The target is an acyl-CoA thioesterase from Pseudomonas.

Target sequence: MEYTYRGVVYPAQTDAMGHMTVQYYVAAFDQAFWHFISALGYNPAWRNTKGEGWADVKYVINYSSELKVGDLFSVRSRAVRVGNSSLVTHHDLLNIEGSICADIEMTSVYFNLAEREAMSIPDAIRLNANAAISKQQ

Starting minibinder sequence: HNFALPKGYWVEIYPLSPDARGTEYAEIIIRPADEPEPESNDPGLTEDEKVEKRAKELLRRAIAAEAARKAQ

Structure prediction before any mutation:
């Protein structure tokens, strides 16, 4: 499990009651995802140099408690499952007390941008994802 | 547009843009946290194989939705 993002709630990210809204929770989790897959060995330049990337196909989000303007938060990430072309990750958004305020399960597929088809996750990334999953057991 | 979600609910988001650009085009389903899980329809597969198959199905759906938007 790896800490992959940190932030603070800005006024523009809140509703009339001063609570962070859905789209900014998703944005924080998306930031965490990119840092996590980079740590697994994905190079963002491959989108341009190889035409290979990640497509998110499903999020399942659970909201447990609110965040208010000025609250600090962190995100931690883990790999859940890795298949031939799919990766399932889980990310917890924590307040400064270490309580989970929200969490997401993300399903993502490695795919060829030009062919617009799923493709095999590079072996080095799959190896790292499997290693990460095994360490959590 | 910027709403806090009620506690005790799961939010399922199905992105419909394959380029991983957040939720600009997405289907959103809000479920009570105690709603039964969907039934599997592939009894001969392991859980990992079911997840892989479903992920690829969702990708094809997103690609089809993108193509339909571009045709308009």
């Amino acid at each position: 499990m790896e800490y992959t993002y940190r932030g603070v709630v800005y006024p523009a990210q809140t509703d009339a009651m001063g609570h962070m809204t859905v789209q900014y929770y998703v944005a924080a989790f998306d930031q965490a995802f990119w840092h996590f897959i980079s740590a697994l060995g994905y190079n963002p330049a491959w989108r341009n140099t190889k035409g290979e990337g990640w497509a998110d196909v499903k999020y399942v989000i659970n909201y447990s408690s609110e965040l208010k303007v000025g609250d600090l938060f962190s995100v931690r990430s883990r790999a859940v499952r890795v298949g031939n072309s799919s990766l399932v990750t889980h990310h917890d958004l924590l307040n400064i007390e270490g309580s989970i305020c929200a969490d997401i399960e993300m399903t993502s597929v490695y795919f060829n941008l030009a062919e617009r088809e799923a493709m095999s996750i590079p072996d080095a990334i799959r190896l790292n994802a499997n290693a990460a999953i095994s360490k959590q057991q | 547009h910027n709403f806090a979600l009620p506690k005790g609910y799961w939010v399922e988001i199905y992105p419909l843009s394959p380029d991983a650009r957040g939720t600009e085009y997405a289907e959103i389903i809000i479920r009570p946290a105690d709603e039964p899980e969907p039934e599997s329809n592939d009894p001969g597969l392991t859980e990992d194989e079911k997840v892989e198959k479903r992920a690829k199905e969702l990708l094809r759906r997103a690609i089809a939705a993108e193509a339909a938007r571009k045709a308009q």

All structures here are computed, as is every judgement of whether a change strengthens, weakens or preserves binding; nothing is measured.

## Step 1: D48F, E52L and L58D

The reference, meaning the best design so far, is initially the starting binder. In its helix, D48 forms a salt bridge with target R81, E52 hydrogen-bonds to target N84, S85 and S86, and L58 rests on target V57 and K58. There is reason to expect that D48F, E52L and L58D together make binding far weaker. No reliable pose emerges. Two polar anchors go and a greasy contact gains a charge, so the blame cannot be divided.

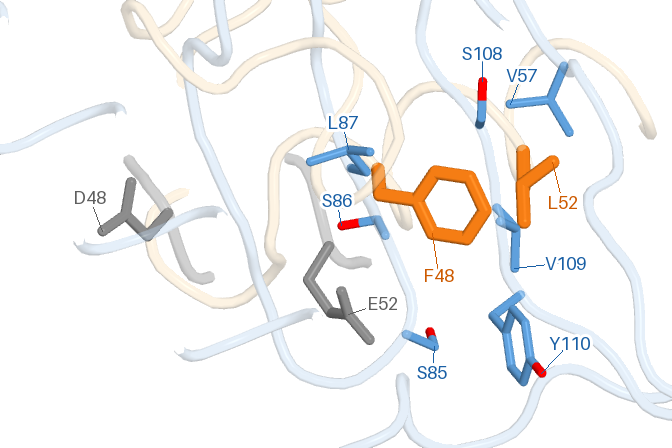
E52L and D48F on the earlier pose near target S85, S86 and V109, with old side chains gray, new ones orange and target residues blue. Here and below, any dashes link polar atoms that lie close in one sampled model; the description keeps to bonds found in a majority of the models.

## Step 2: E52D

Binder E52 bonds to the backbone of target N84 through S86 and to both serine side chains. Following E52D, the target is predicted to be bound about as well as by the reference, which stays. Aspartate keeps all but the S85 side-chain bond and also touches target G83. Either carboxylate apparently suits this loop.

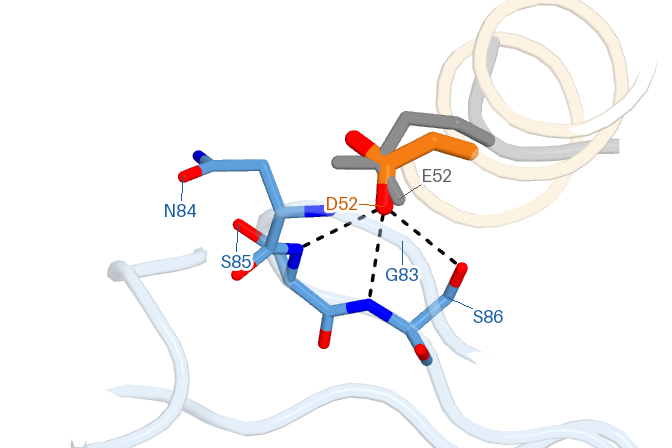
E52D beside target G83, N84, S85 and S86.

## Step 3: P15R

P15, on the binder's strand, lies against target D56, V57 and Y59. Introduce P15R and the model gives a decline in binding. Arginine makes salt bridges with target D30 and D56, but it leaves V57 and the pose shifts. Proline's compact fit may matter more than added charge pairs.

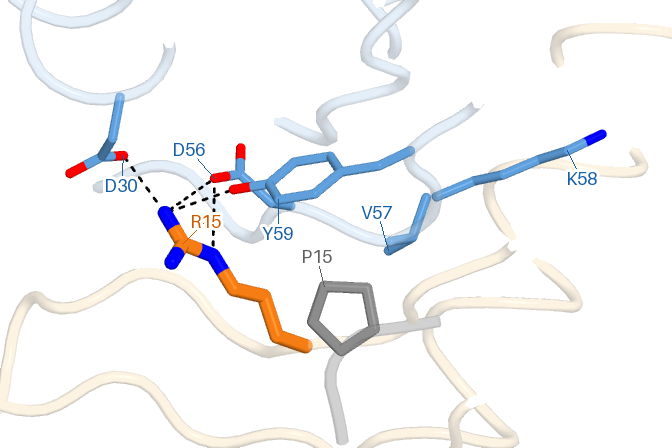
P15R with target D30, D56, V57 and Y59.

## Step 4: L59Y

L59, in the binder's helix, sits on a hydrophobic patch of target V57, V109, F111 and A118. L59Y is expected to make binding far weaker. The variant has no dependable pose, perhaps because a rigid, hydroxyl-tipped ring fits poorly in leucine's space.

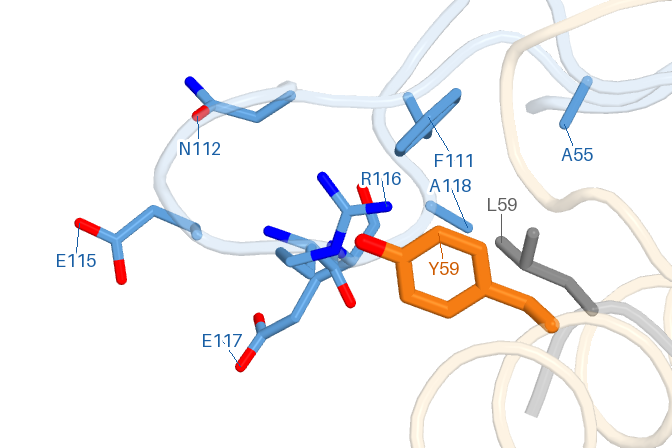
L59Y laid onto the earlier pose near target A55, F111 and A118.

## Step 5: P18W

P18, in a binder loop, leans on target F111. With P18W, the target is predicted to be bound less well than by the reference. Tryptophan keeps F111 and adds target A55 and R116, so lost contact is no explanation. The loop may depend on proline's stiffness.

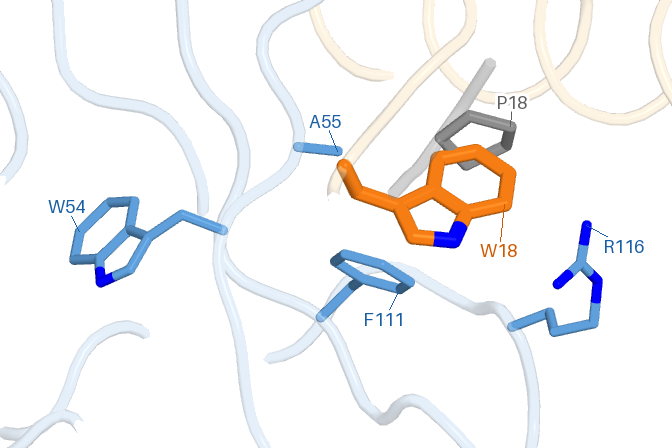
P18W near target A55, F111 and R116, with the old binder laid onto the new pose.

## Step 6: G8I

Binder loop residue G8 only grazes target Y63. Introduce G8I and computed binding declines. Isoleucine finds no lasting partner, the pose moves, and losses include the backbone bond from binder V11 to target I61. Glycine probably permits a bend that a branched residue resists.

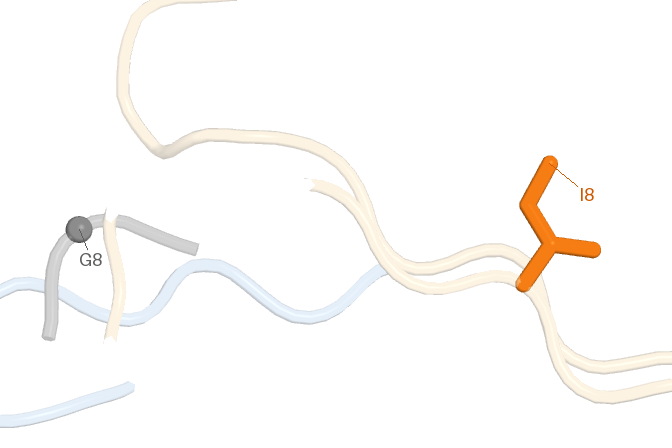
G8I, with the old binder laid onto the new pose and no target residue close enough to draw.

## Step 7: L5T, E52F and A55P

Binder L5 brushes target V22 and Y63, E52 bonds to the target's N84–S86 loop, and A55 lightly meets target V57, S86, T107 and V109. There is reason to expect much weaker binding from L5T, E52F and A55P together. The model cannot place this variant with confidence. Phenylalanine cannot replace the carboxylate's bonds and proline tends to break helices, though no substitution is isolated.

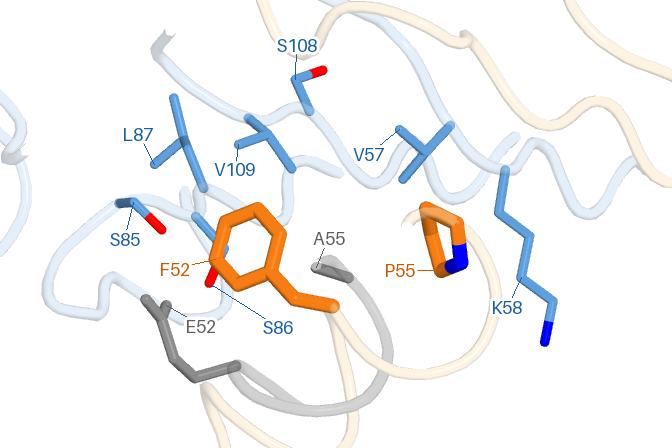
E52F and A55P laid onto the earlier pose near target V57, S86 and V109.

## Step 8: W10R, E47P and E52D

W10, on the binder's strand, covers target V60 and N62. In the helix, E47 skims target R81 and E52 grips the target's N84–S86 loop. Following W10R, E47P and E52D, the target is predicted to be bound better, and this variant becomes the reference. R10 touches only V60, P47 still skims R81, and D52 behaves as in step 2, while binder I63 leaves target R116. These contacts do not explain the gain.

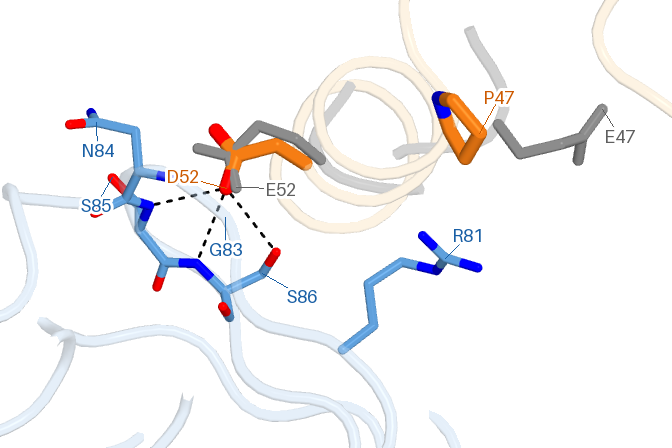
E52D and E47P with target R81 and G83 through S86.

## Step 9: L59Y on the new reference

Binder L59 still rests on target V57, V109, F111 and A118. Introduce L59Y here and predicted binding declines. This time there is a pose: tyrosine trades A118 for target A55, R116 and E117, while binder P18 loses target F111 and D19 loses its salt bridge to target R47. The ring seems to crowd the neighbouring binder loop.

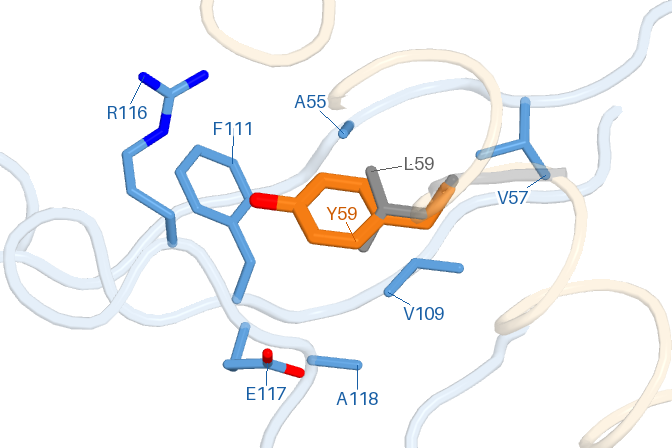
L59Y among target A55, V57, V109, F111 and R116.

## Step 10: H1F, Y14A and L59F

Binder H1 grazes target V22, Y14 lies along target K58, and L59 occupies the hydrophobic patch. H1F, Y14A and L59F together are expected to weaken binding greatly. F1 makes a backbone hydrogen bond with target Q23, A14 gives up K58, and F59 spreads to target A55, R116 and E117. Both the lost strand packing and the added bulk at 59 are plausible causes.

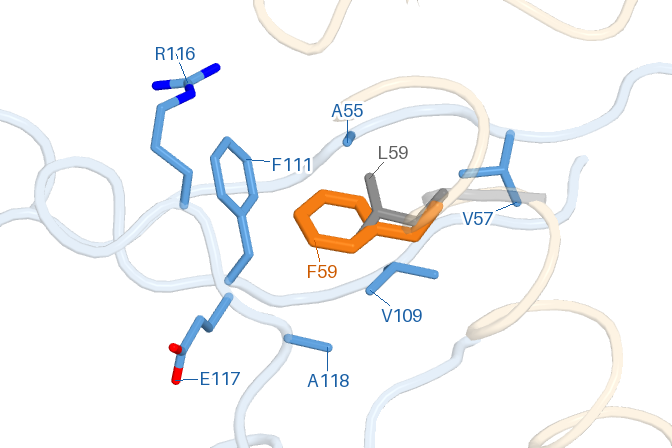
L59F among target V57, V109, F111 and A118.

## Step 11: N2F, L5D and E37Y

In the binder's loops, N2 currently has no steady partner, L5 brushes target Y63, and E37 brushes target K58. After N2F, L5D and E37Y, the target is predicted to be bound worse than by the reference. Y37 hydrogen-bonds to K58, but F2 and D5 hold nothing, and binder P15 loses target Y59. A charge at 5 may be unwelcome, though it is not tested alone.

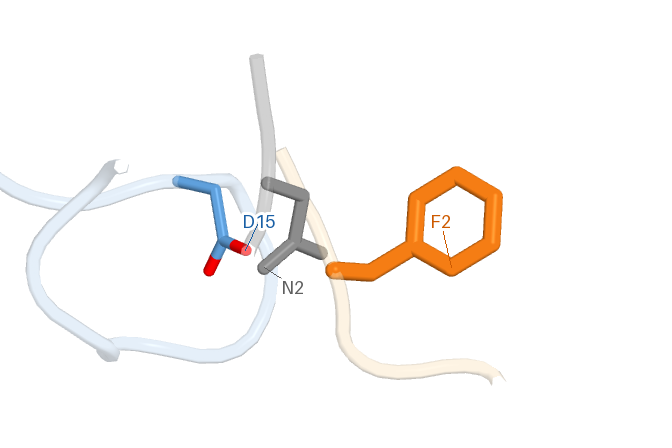
N2F near target D15.

## Step 12: L59A

Binder L59 spans target V57, V109, F111 and A118. Introduce L59A and the model gives a steep decline in binding. Alanine scarcely reaches the two valines, probably leaving a gap. Together with the tyrosine results, this suggests a site that needs filling but tolerates little extra bulk.

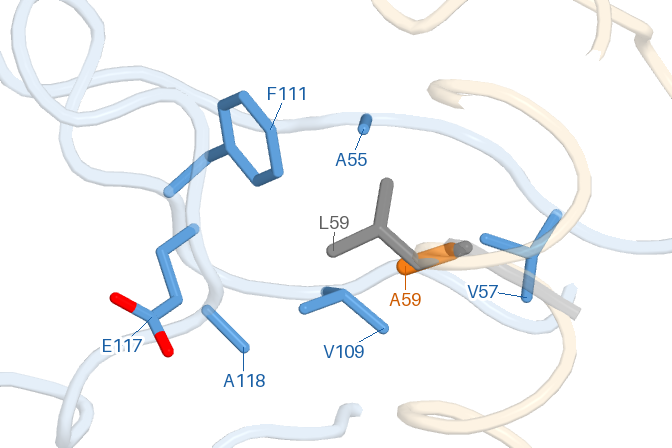
L59A facing target V57, V109, F111 and A118.

## Step 13: F3W

F3, near the binder's N terminus, rests on target V22. There is reason to expect that F3W makes binding neither stronger nor weaker, so it is not kept. Tryptophan retains the packing and makes a backbone hydrogen bond to V22. This spot seems to have room for either ring.

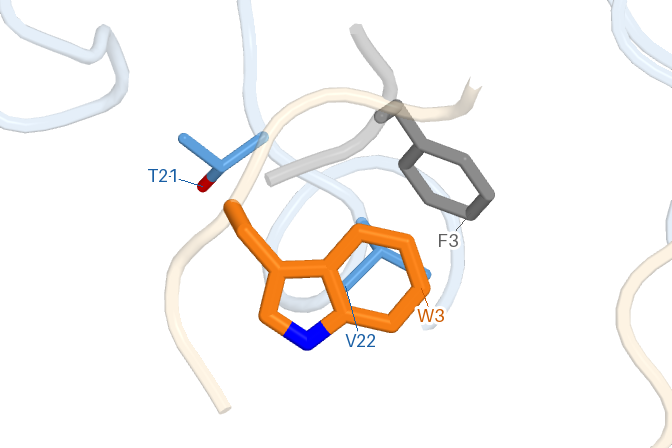
F3W by target T21 and V22, with the old binder laid onto the new pose.

## Step 14: I63E

I63, in the binder's helix, now contacts target F111. Following I63E, the target is predicted to be bound less well. Glutamate leaves F111 for a salt bridge with target R116, while binder L59 loses target V109 and P15 loses target Y59. An exposed charge pair seems a poor trade for hydrophobic packing.

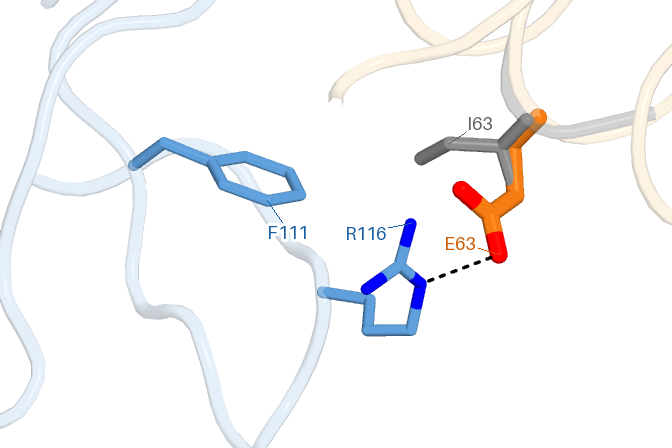
I63E with target F111 and R116.

## Step 15: F3Y, E37S and L58Q

Binder F3 touches target V22, E37 grazes target K58, and L58 covers target V57 and K58. Introduce F3Y, E37S and L58Q and computed binding falls. Y3 and S37 have no stable contacts, and Q58 keeps only V57. Reduced hydrophobic packing at 3 or 58 could be responsible.

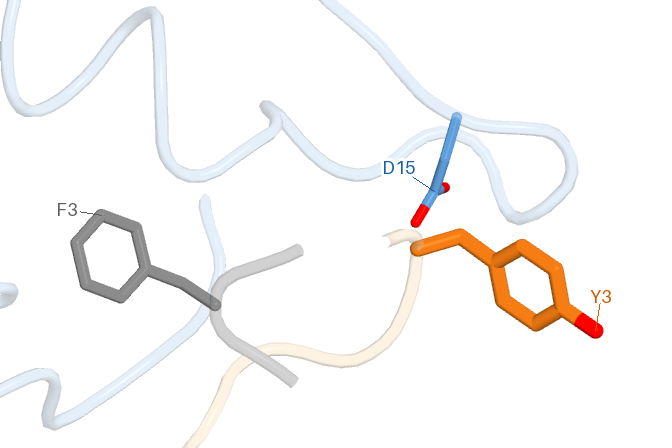
F3Y near target D15, with the old binder laid onto the new pose.

## Step 16: I63F

Binder I63 sits against target F111. I63F is expected to make binding weaker. Phenylalanine touches F111 and target R116, but binder P18 loses F111, F3 loses target V22, and binder K70 comes near the like-charged R116. Being hydrophobic is apparently not enough, and shape may count too.

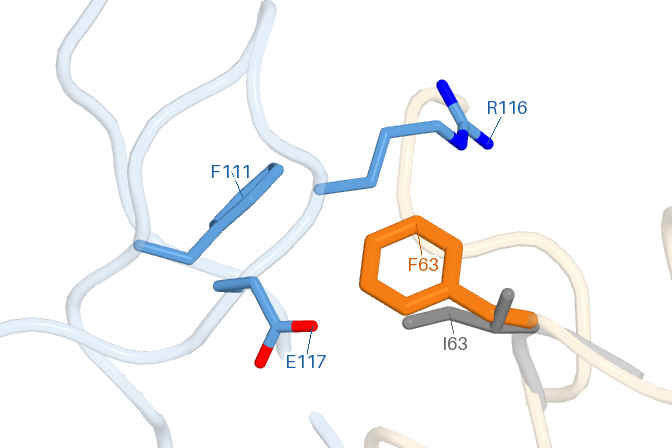
I63F with target F111, R116 and E117.

## Step 17: P47E

Binder P47 has only glancing contact with target R81. After the reversal P47E, the target is predicted to be bound as well as by the reference, which keeps proline. Glutamate is just as peripheral. Since E52D was also neutral alone, W10R is the likeliest source of the gain in step 8, although it is never tested singly.

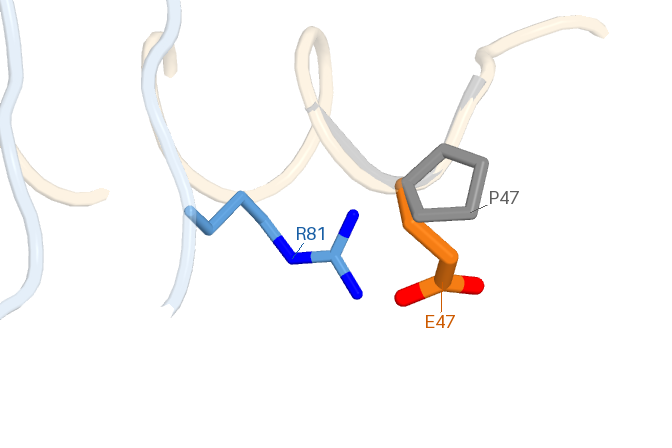
P47E near target R81.

## Step 18: I63Q

The starting point is again binder I63 on target F111. Introduce I63Q and predicted binding drops. Glutamine hydrogen-bonds to the backbone of target R116 but leaves F111, as does binder P18, and binder L59 loses target V109. All three replacements at 63 disturb nearby packing, which suggests that isoleucine helps hold this cluster together.

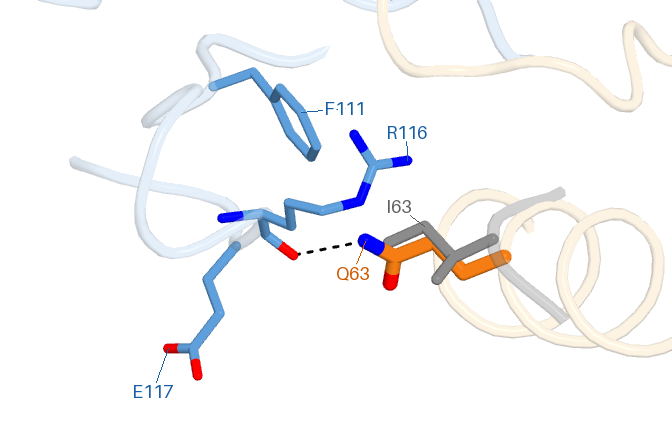
I63Q with target F111, R116 and E117.

## Step 19: Y25N

Y25, in a binder loop, has no consistent contact with the target. There is reason to expect that Y25N makes binding stronger, and it becomes the reference. Asparagine has no steady contact either. Elsewhere, binder K7 gains a salt bridge with target E66, while D19 loses its bridge to target R47. The effect is presumably indirect, perhaps through loop shape; the contacts do not settle it.

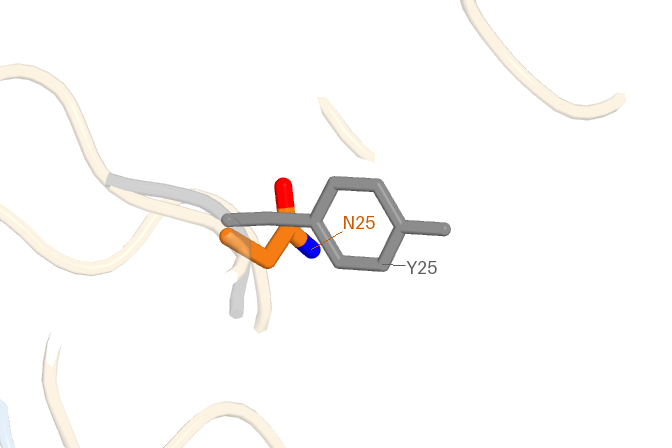
Y25N, with no target residue close enough to draw.

## What the predictions favor

The best design carries W10R, Y25N, E47P and E52D. It is predicted to bind far better than the start, with a confidently modelled interface.

Final sequence: HNFALPKGYRVEIYPLSPDARGTENAEIIIRPADEPEPESNDPGLTPDEKVDKRAKELLRRAIAAEAARKAQ

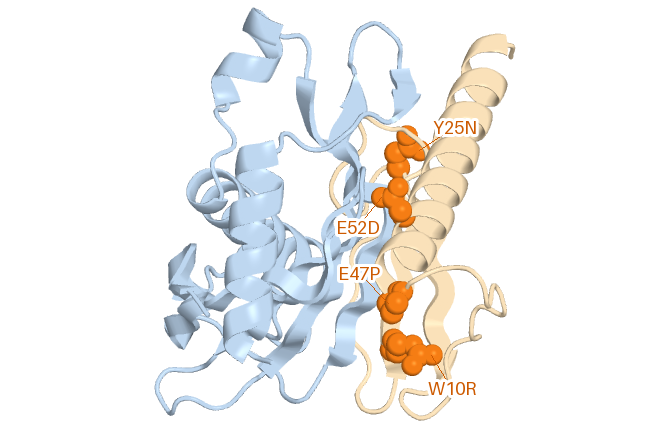
The final complex, with the target pale blue, the binder pale orange and side chains that differ from the start as orange spheres.

The predictions favor a binder strand that pairs through the backbones of V11 and I13 with target I61 and Y59, with compact P15 beside it and probably a flexible G8 before it. At the N terminus, phenylalanine or tryptophan at 3 suits target V22.

On the hydrophobic patch around target V57, V109, F111 and A118, they favor medium aliphatic side chains, L59 and I63, supported by P18. Target N84 through S86 accepts either aspartate or glutamate at 52. The final model also pairs binder D48 with target R81, binder D19 and E66 with target R116, and binder R21 with target D30 and D56, although none of these is tested alone.

Avoid aromatic rings at 59 and 63, alanine at 59, polar residues at 63, and large side chains at 8, 15 and 18. Against this target, an extra salt bridge or hydrogen bond is not predicted to repay disturbed packing.